# A nanobody against a Nitrososphaerota blue copper domain

A histidine followed by two prolines marks the binding site on this target, a blue (type 1) copper domain-containing protein from Nitrososphaerota. The binder is a nanobody of 121 residues. All structures and binding effects here are model predictions, so experiments might show something different.

Target sequence: MKQTIKENTVDIVGIESPFFSPNIINVLPRQTITFDNIDGNQHTITSVKAGTIEPDGKFDSKLLAPGKKFEITLNEKGTYEYFCAVHPPMRGKIIIS

Starting nanobody: QVQLQESGGGLVQAGGSLRLSCAASGRTSSILAMGWFRQAPGTEREFVAAIAWEYGSTYYADSVKGRFTISIDKAKNTVYLQMNSLKPEDTAVYYCAALSLDESGGAKAYWGQGTQVTVSS

Modelled complex:
């Protein structure tokens, strides 16, 4: 069964690079962004102050089990860095423009 | 809940060195990372350095790269900050922080009470 490409979807791939696919996604304001955990491990999608490990409170999926999805919308234009709080090297960016 | 105990702050001459320590206690099995932030009077708290608990990956603010080194002792649940080549602009209260998962699985930061570092010219 072939998986179709979904617009505004980030796959959570795993603890090896690239971690997320795509690792940078461009989305219009108020459009739904879907994170799909296709890895066998639990992960989080946690918004973080850029270049740090401090959550900034803009979004947090909490622990997201294999096969589960997390959806958000972001209204303000800008760049939002996120990471997996369990695996801090796993980082991605959302650009709202 | 995680409790953090900082030590090692003090007064030091410019160009000198100081080593900060922060020991974690309580629910330490859920710690994902530890780090240091600082705040000078009249400024916002700023990130200094952090280390990922599982992988040992390190992160530094540009202002401290090459001068500060973060390290951990997992057996003691302790993070260290070696501060070399100190400058008067490094003067601040330094706060230890731990990133941990709370009971709902969300990420939460825990903070120490802070330790004063004063660098005289």
């Amino acid at each position: 069964m072939k998986q179709t490409i979904k617009e505004n979807t980030v796959d959570i791939v795993g603890i090896e690079s690239p971690f997320f696919s795509p690792n940078i996604i461009n989305v219009l304001p108020r459009q739904t962004i879907t994170f799909d955990n296709i890895d066998g491990n639990q992960h989080t999608i946690t918004s973080v102050k850029a270049g740090t490990i401090e959550p900034d409170g803009k979004f947090d999926s909490k622990l997201l089990a294999p096969g589960k999805k997390f959806e958000i919308t972001l209204n303000e234009k800008g760049t939002y860095e996120y990471f997996c709080a369990v695996h801090p090297p796993m980082r991605g960016k959302i650009i709202i423009s | 809940q995680v409790q953090l105990q900082e030590s090692g702050g003090g007064l030091v001459q410019a160009g000198g060195s100081l080593r900060l320590s922060c020991a974690a206690s309580g629910r330490t099995s859920s710690i994902l990372a530890m780090g240091w932030f600082r705040q000078a009077p009249g400024t916002e708290r700023e990130f200094v350095a952090a280390i990922a608990w599982e992988y040992g990956s390190t992160y530094y603010a540009d202002s401290v790269k090459g001068r500060f080194t973060i390290s951990i002792d997992k057996a003691k649940n302790t993070v260290y900050l070696q501060m070399n080549s100190l400058k008067p602009e490094d003067t601040a209260v330094y706060y230890c922080a731990a990133l941990s998962l709370d009971e709902s699985g969300g990420a939460k930061a825990y903070w120490g009470q802070g330790t004063q570092v004063t660098v005289s010219s």

Numbering runs sequentially along each chain and follows no antibody scheme. The site consists mostly of loops, including the target's A85 to P89, I53 to P55 and D60 to L63. Each candidate makes one change to the parent sequence, meaning the best design so far, and is compared with it.

## The K62 edge and the loops beside it

In the S104D variant, the predicted bond with the target is about as strong as in the parent sequence, which stays in place. The CDR3 serine rests against the target's K62 and hydrogen-bonds to it. Aspartate forms a salt bridge instead, which may gain little because charged groups must shed water to pair.

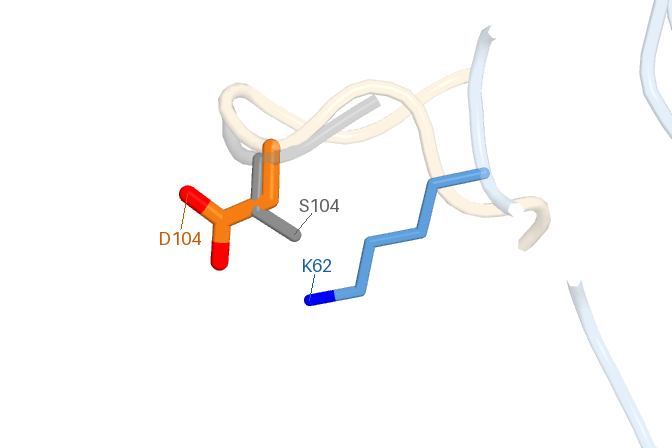
S104D beside the target's K62, with the old side chain gray, the new one orange and target residues blue. These views use one predicted model apiece and draw its polar contacts as dashes; the description keeps to bonds found in a majority of the models.

Y59D sharply reduces modelled target engagement and is dropped. The CDR2 tyrosine lies against the target's I53 and hydrogen-bonds to the backbone of P88. With aspartate the model finds no reliable placement, plausibly because a short, charged side chain cannot replace the ring's reach and nonpolar surface.

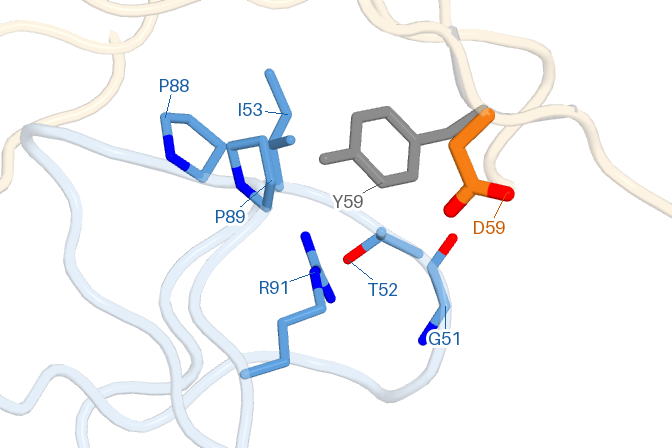
Y59D laid onto the parent's pose, near the target's I53, P88 and P89.

The A107L variant's affinity is estimated to be lower than the parent's, and it is not kept. This CDR3 alanine makes a backbone hydrogen bond to the target's D60. Leucine loses it and touches T46 and A85 instead, suggesting that extra bulk displaces the loop.

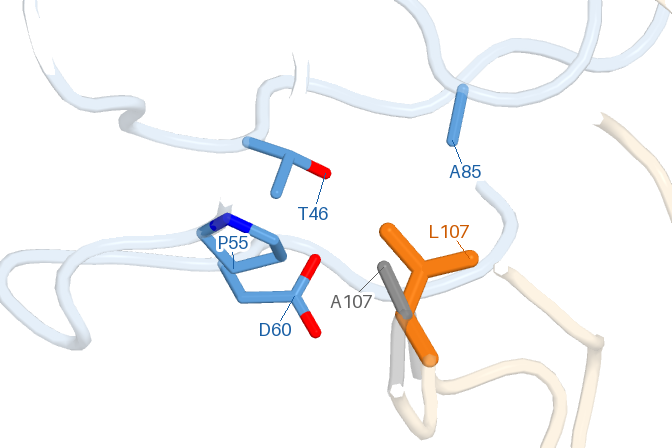
A107L among the target's T46, P55, D60 and A85.

L101T is expected to bind much worse and is discarded. The CDR3 leucine sits against the target's L63, a pairing of two hydrophobic side chains. The shorter, more polar threonine probably covers L63 poorly, and the binding pose becomes uncertain.

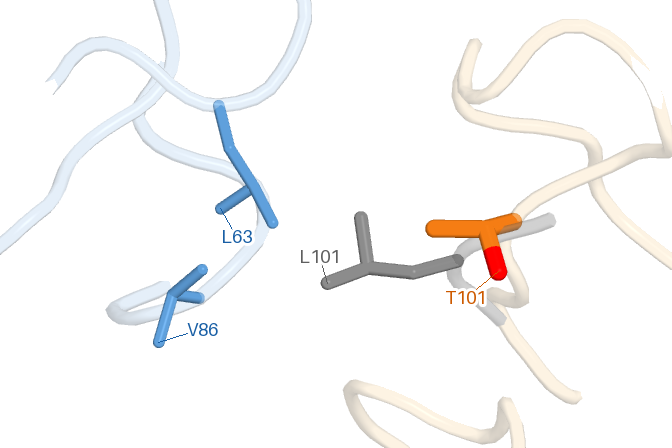
L101T near the target's L63 and V86.

With L32I, the predicted bond is far weaker, so leucine stays. This CDR1 residue covers the target's A85 and V86, while the isoleucine variant has no dependable pose. Isoleucine is similarly hydrophobic but branches closer to the backbone, so shape is the likely problem.

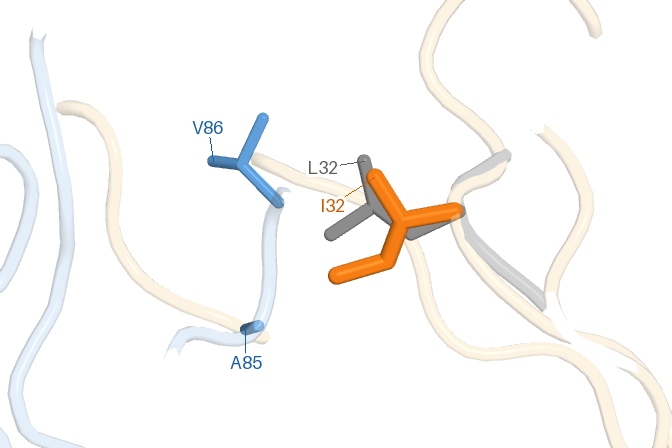
L32I laid onto the parent's pose, beside the target's A85 and V86.

G106D causes a large drop in computed engagement and is set aside. The CDR3 glycine only grazes the target's D60 and K62, yet aspartate leaves the placement unresolved. Repulsion from D60 or the loss of glycine's backbone freedom could be responsible.

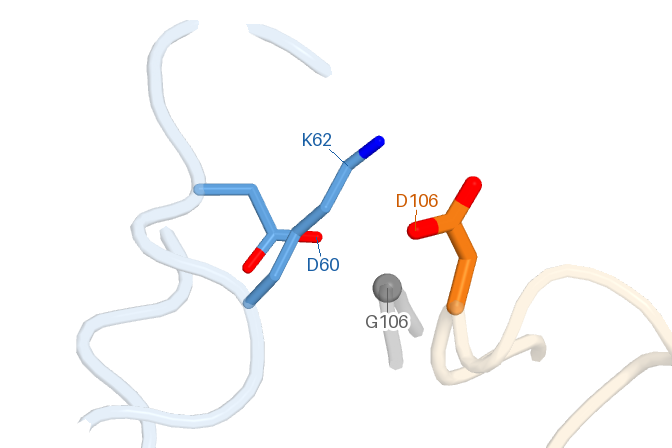
G106D near the target's D60 and K62.

Estimated affinity falls with L99M, and the parent is retained. The CDR3 leucine contacts the target's I53, P55 and F83. Methionine trades I53 for A85, and the hydrogen bond from the binder's S104 to K62 disappears. The flexible chain may seat the loop less well.

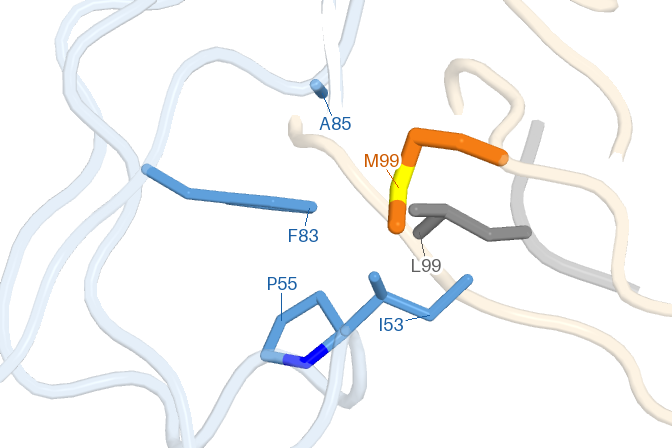
L99M among the target's I53, P55, F83 and A85.

S104R is expected to bind about as well as the parent and is not adopted. Arginine replaces the hydrogen bond to the target's K62 with a nearby like charge. Since neither charge matters much here, this side chain probably has room to turn toward water.

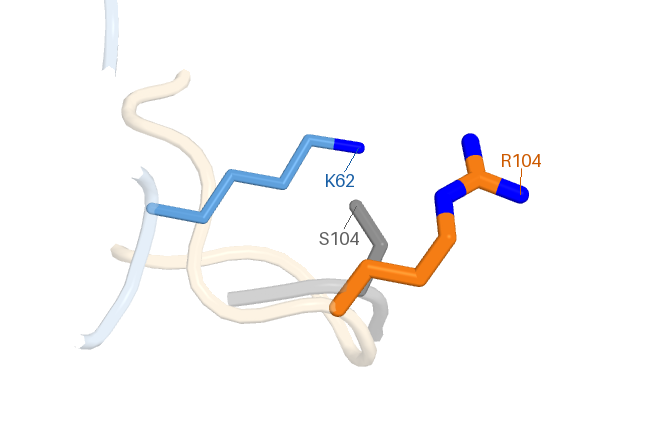
S104R beside the target's K62.

## The A85 loop and L63

In the A33S variant, the predicted bond is far stronger, and it becomes the parent sequence. The CDR1 alanine only brushes the target's I53. Serine hydrogen-bonds to the backbone of A85 and nestles against V86 and P88, so its small hydroxyl appears to supply a polar anchor amid nonpolar side chains.

The pose also shifts, which may contribute. The binder's F37 gains contact with the target's I53, A50 moves from I53 to P88, and Y59 meets H87. The binder's F47 leaves T52, and its Y55 leaves H87.

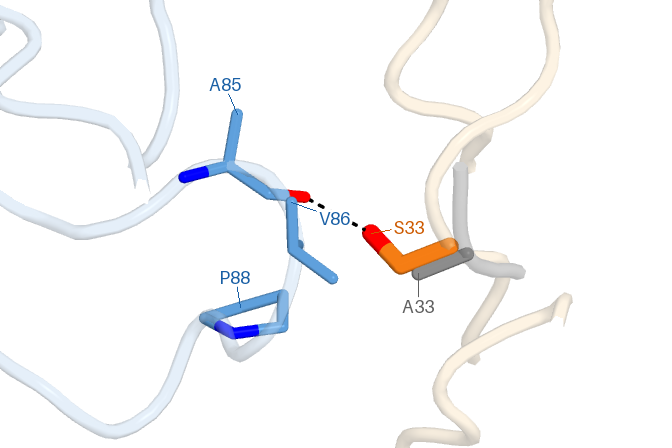
A33S with the old binder laid onto the new pose, beside the target's A85, V86 and P88.

L101V reduces modelled engagement relative to this new parent and is dropped. Leucine still touches the target's L63, whereas valine holds no consistent contact. It is hydrophobic but apparently too short.

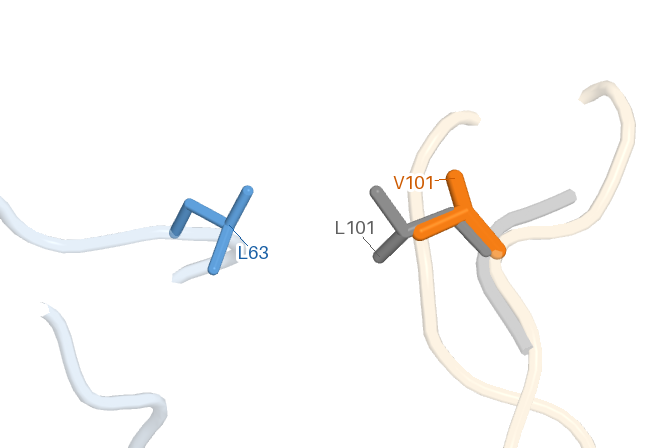
L101V beside the target's L63.

Affinity is also estimated to be lower for L101I, so leucine remains. Isoleucine keeps the contact with the target's L63, and contacts alone do not explain the loss. Threonine, valine and isoleucine all branch at the beta carbon, which may suit this position poorly.

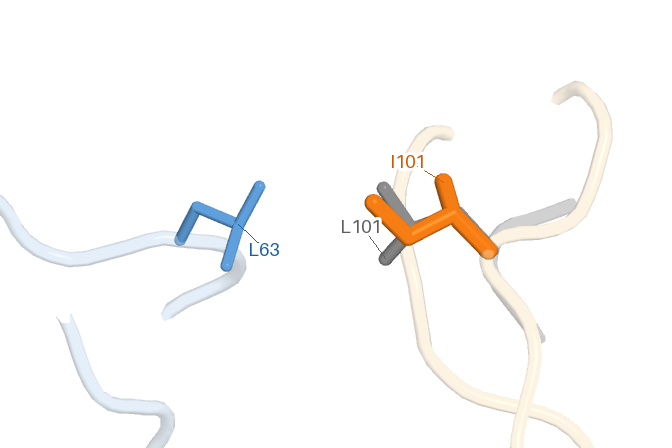
L101I beside the target's L63.

## Around H87, P88 and F83

Y59K is expected to bind much worse and is not kept. In the shifted pose, the tyrosine lies on the target's H87 and P89, while lysine yields no trustworthy pose. Both charges have now cost heavily here, which points to a need for the ring's flat surface.

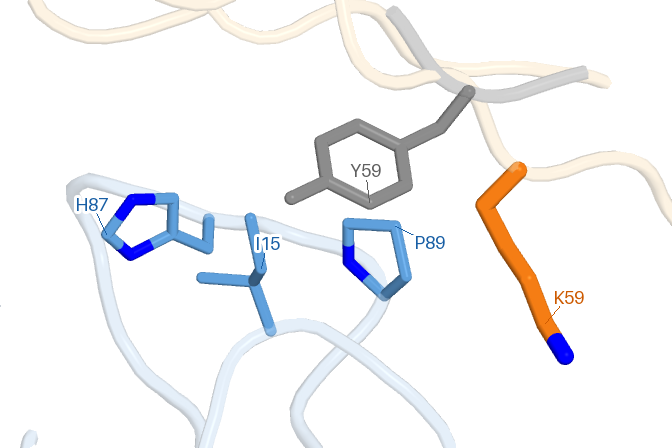
Y59K near the target's I15, H87 and P89.

With A52K, the predicted bond is far weaker, and the parent stands. The CDR2 alanine lightly touches the target's V86 and H87, and the lysine variant cannot be placed with confidence. There is probably little room for a long, charged side chain.

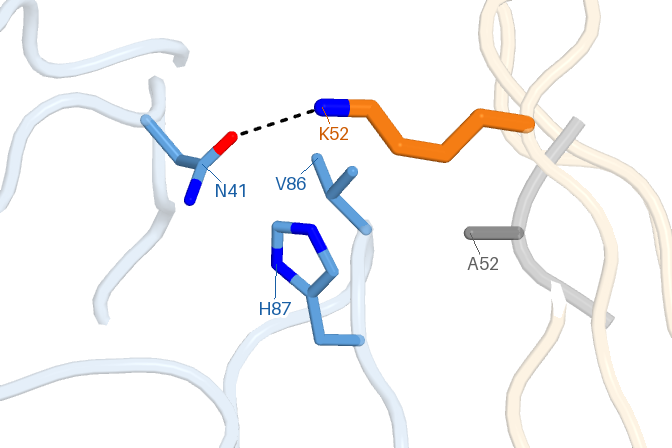
A52K near the target's N41, V86 and H87.

A107Y greatly reduces computed engagement and is discarded. Alanine supports the backbone hydrogen bond to the target's D60, while tyrosine leaves the whole pose in doubt. Together with the leucine result, this suggests that the position needs to stay small.

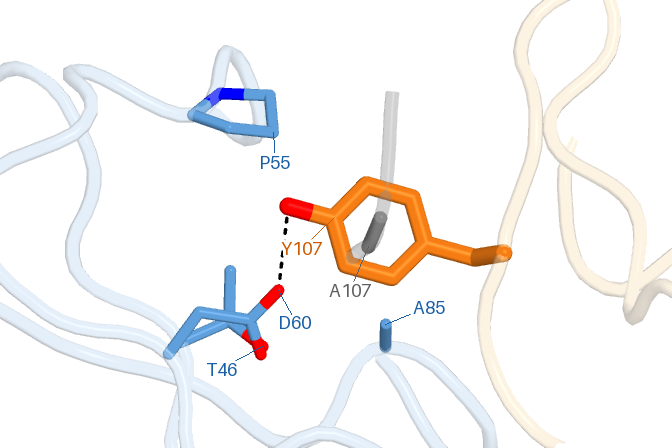
A107Y among the target's T46, P55, D60 and A85.

The L99Q variant's estimated affinity is far below the parent's, so it is set aside. Leucine now contacts the target's F83, A85 and P88. Glutamine keeps the first two, loses P88 and hydrogen-bonds to the backbone of I53. That bond seemingly fails to repay burying an amide in a hydrophobic patch.

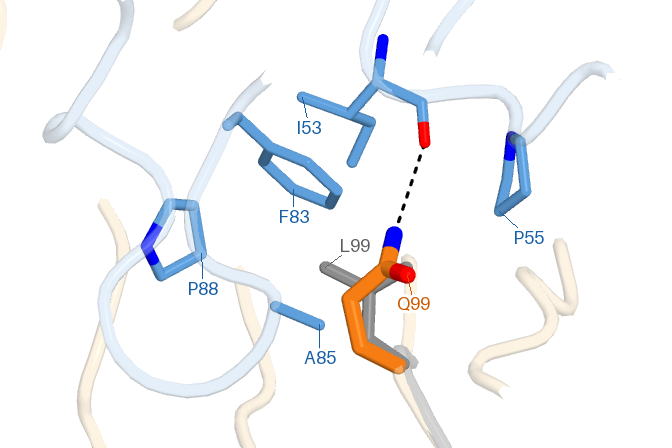
L99Q among the target's I53, P55, F83, A85 and P88.

A97W is expected to bind worse and is not adopted. The alanine at the base of CDR3 has only marginal contact with the target's I53. Tryptophan reaches both I53 and P88, but the binder's A50 loses P88, so the large ring may displace existing packing.

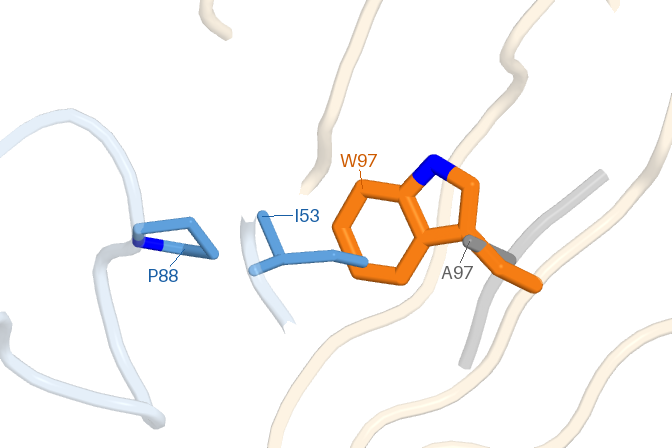
A97W beside the target's I53 and P88.

## The flanks at I15 and P55

In the S57I variant, the predicted bond is stronger, and it becomes the parent sequence. The CDR2 serine hardly reaches the target's I15, whereas isoleucine settles against it. The binder's Y59 also gains a hydrogen bond to the I15 backbone and a contact with F19. The hydrophobic pairing and the better-seated tyrosine may both help.

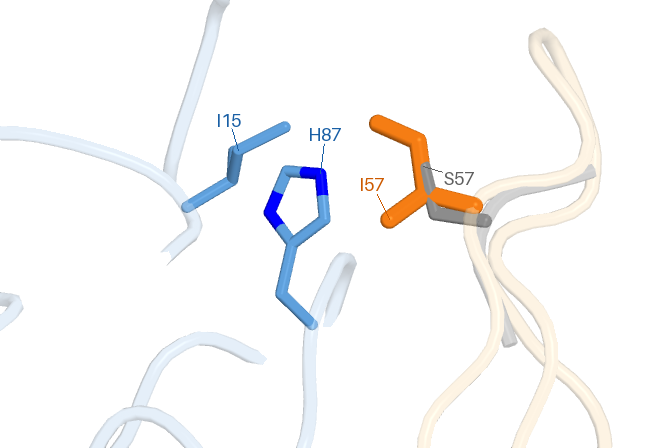
S57I near the target's I15 and H87.

A109V leaves modelled engagement about level with the parent and is not carried forward. The CDR3 alanine skims the target's I53, E54 and P55, and valine makes fuller contact with all three. The contacts do not explain why this brings no clear gain.

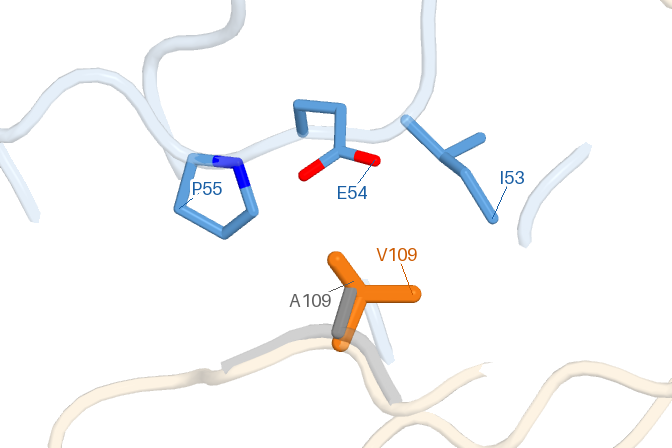
A109V beside the target's I53, E54 and P55.

## The whole interface

The best design overall is A33S/S57I. It is predicted to bind far better than the starting nanobody, and its interface is modelled with confidence.

Final nanobody: QVQLQESGGGLVQAGGSLRLSCAASGRTSSILSMGWFRQAPGTEREFVAAIAWEYGITYYADSVKGRFTISIDKAKNTVYLQMNSLKPEDTAVYYCAALSLDESGGAKAYWGQGTQVTVSS

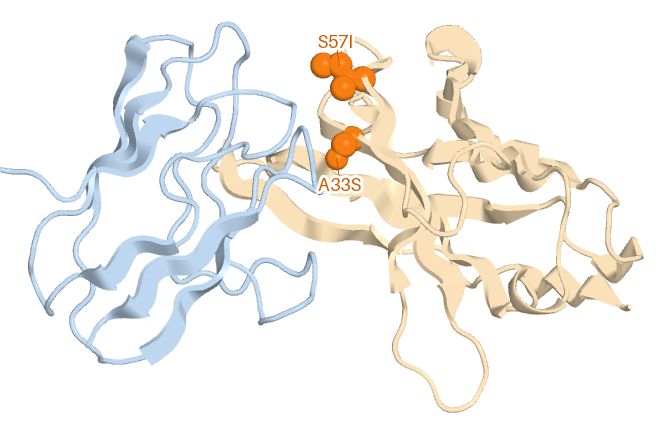
The final complex, with the target pale blue, the binder pale orange and the side chains changed by A33S/S57I as orange spheres.

The predictions favor close, mostly nonpolar cover of the target's A85 to P89 loop, anchored by a serine at binder position 33 that bonds to the A85 backbone. Leucine is preferred at 32 against A85 and V86, at 99 against F83, A85 and P88, and at 101 against L63. In CDR2, they favor isoleucine at 57 against I15, and tyrosine at 59 to span F19, H87 and P89 while bonding to the I15 backbone. The framework's F37, F47 and W111 add contacts, though none is varied here.

Binder positions 52, 97, 106 and 107 appear best kept small, while 104 tolerates either charge and 109 accepts valine. The predictions argue against charge at 52, 59 and 106, against polar replacements for L99 and L101, and against beta-branched substitutes at 32 and 101. A salt bridge or extra contact is not enough by itself, and added bulk is disfavored where it costs existing packing or a backbone hydrogen bond.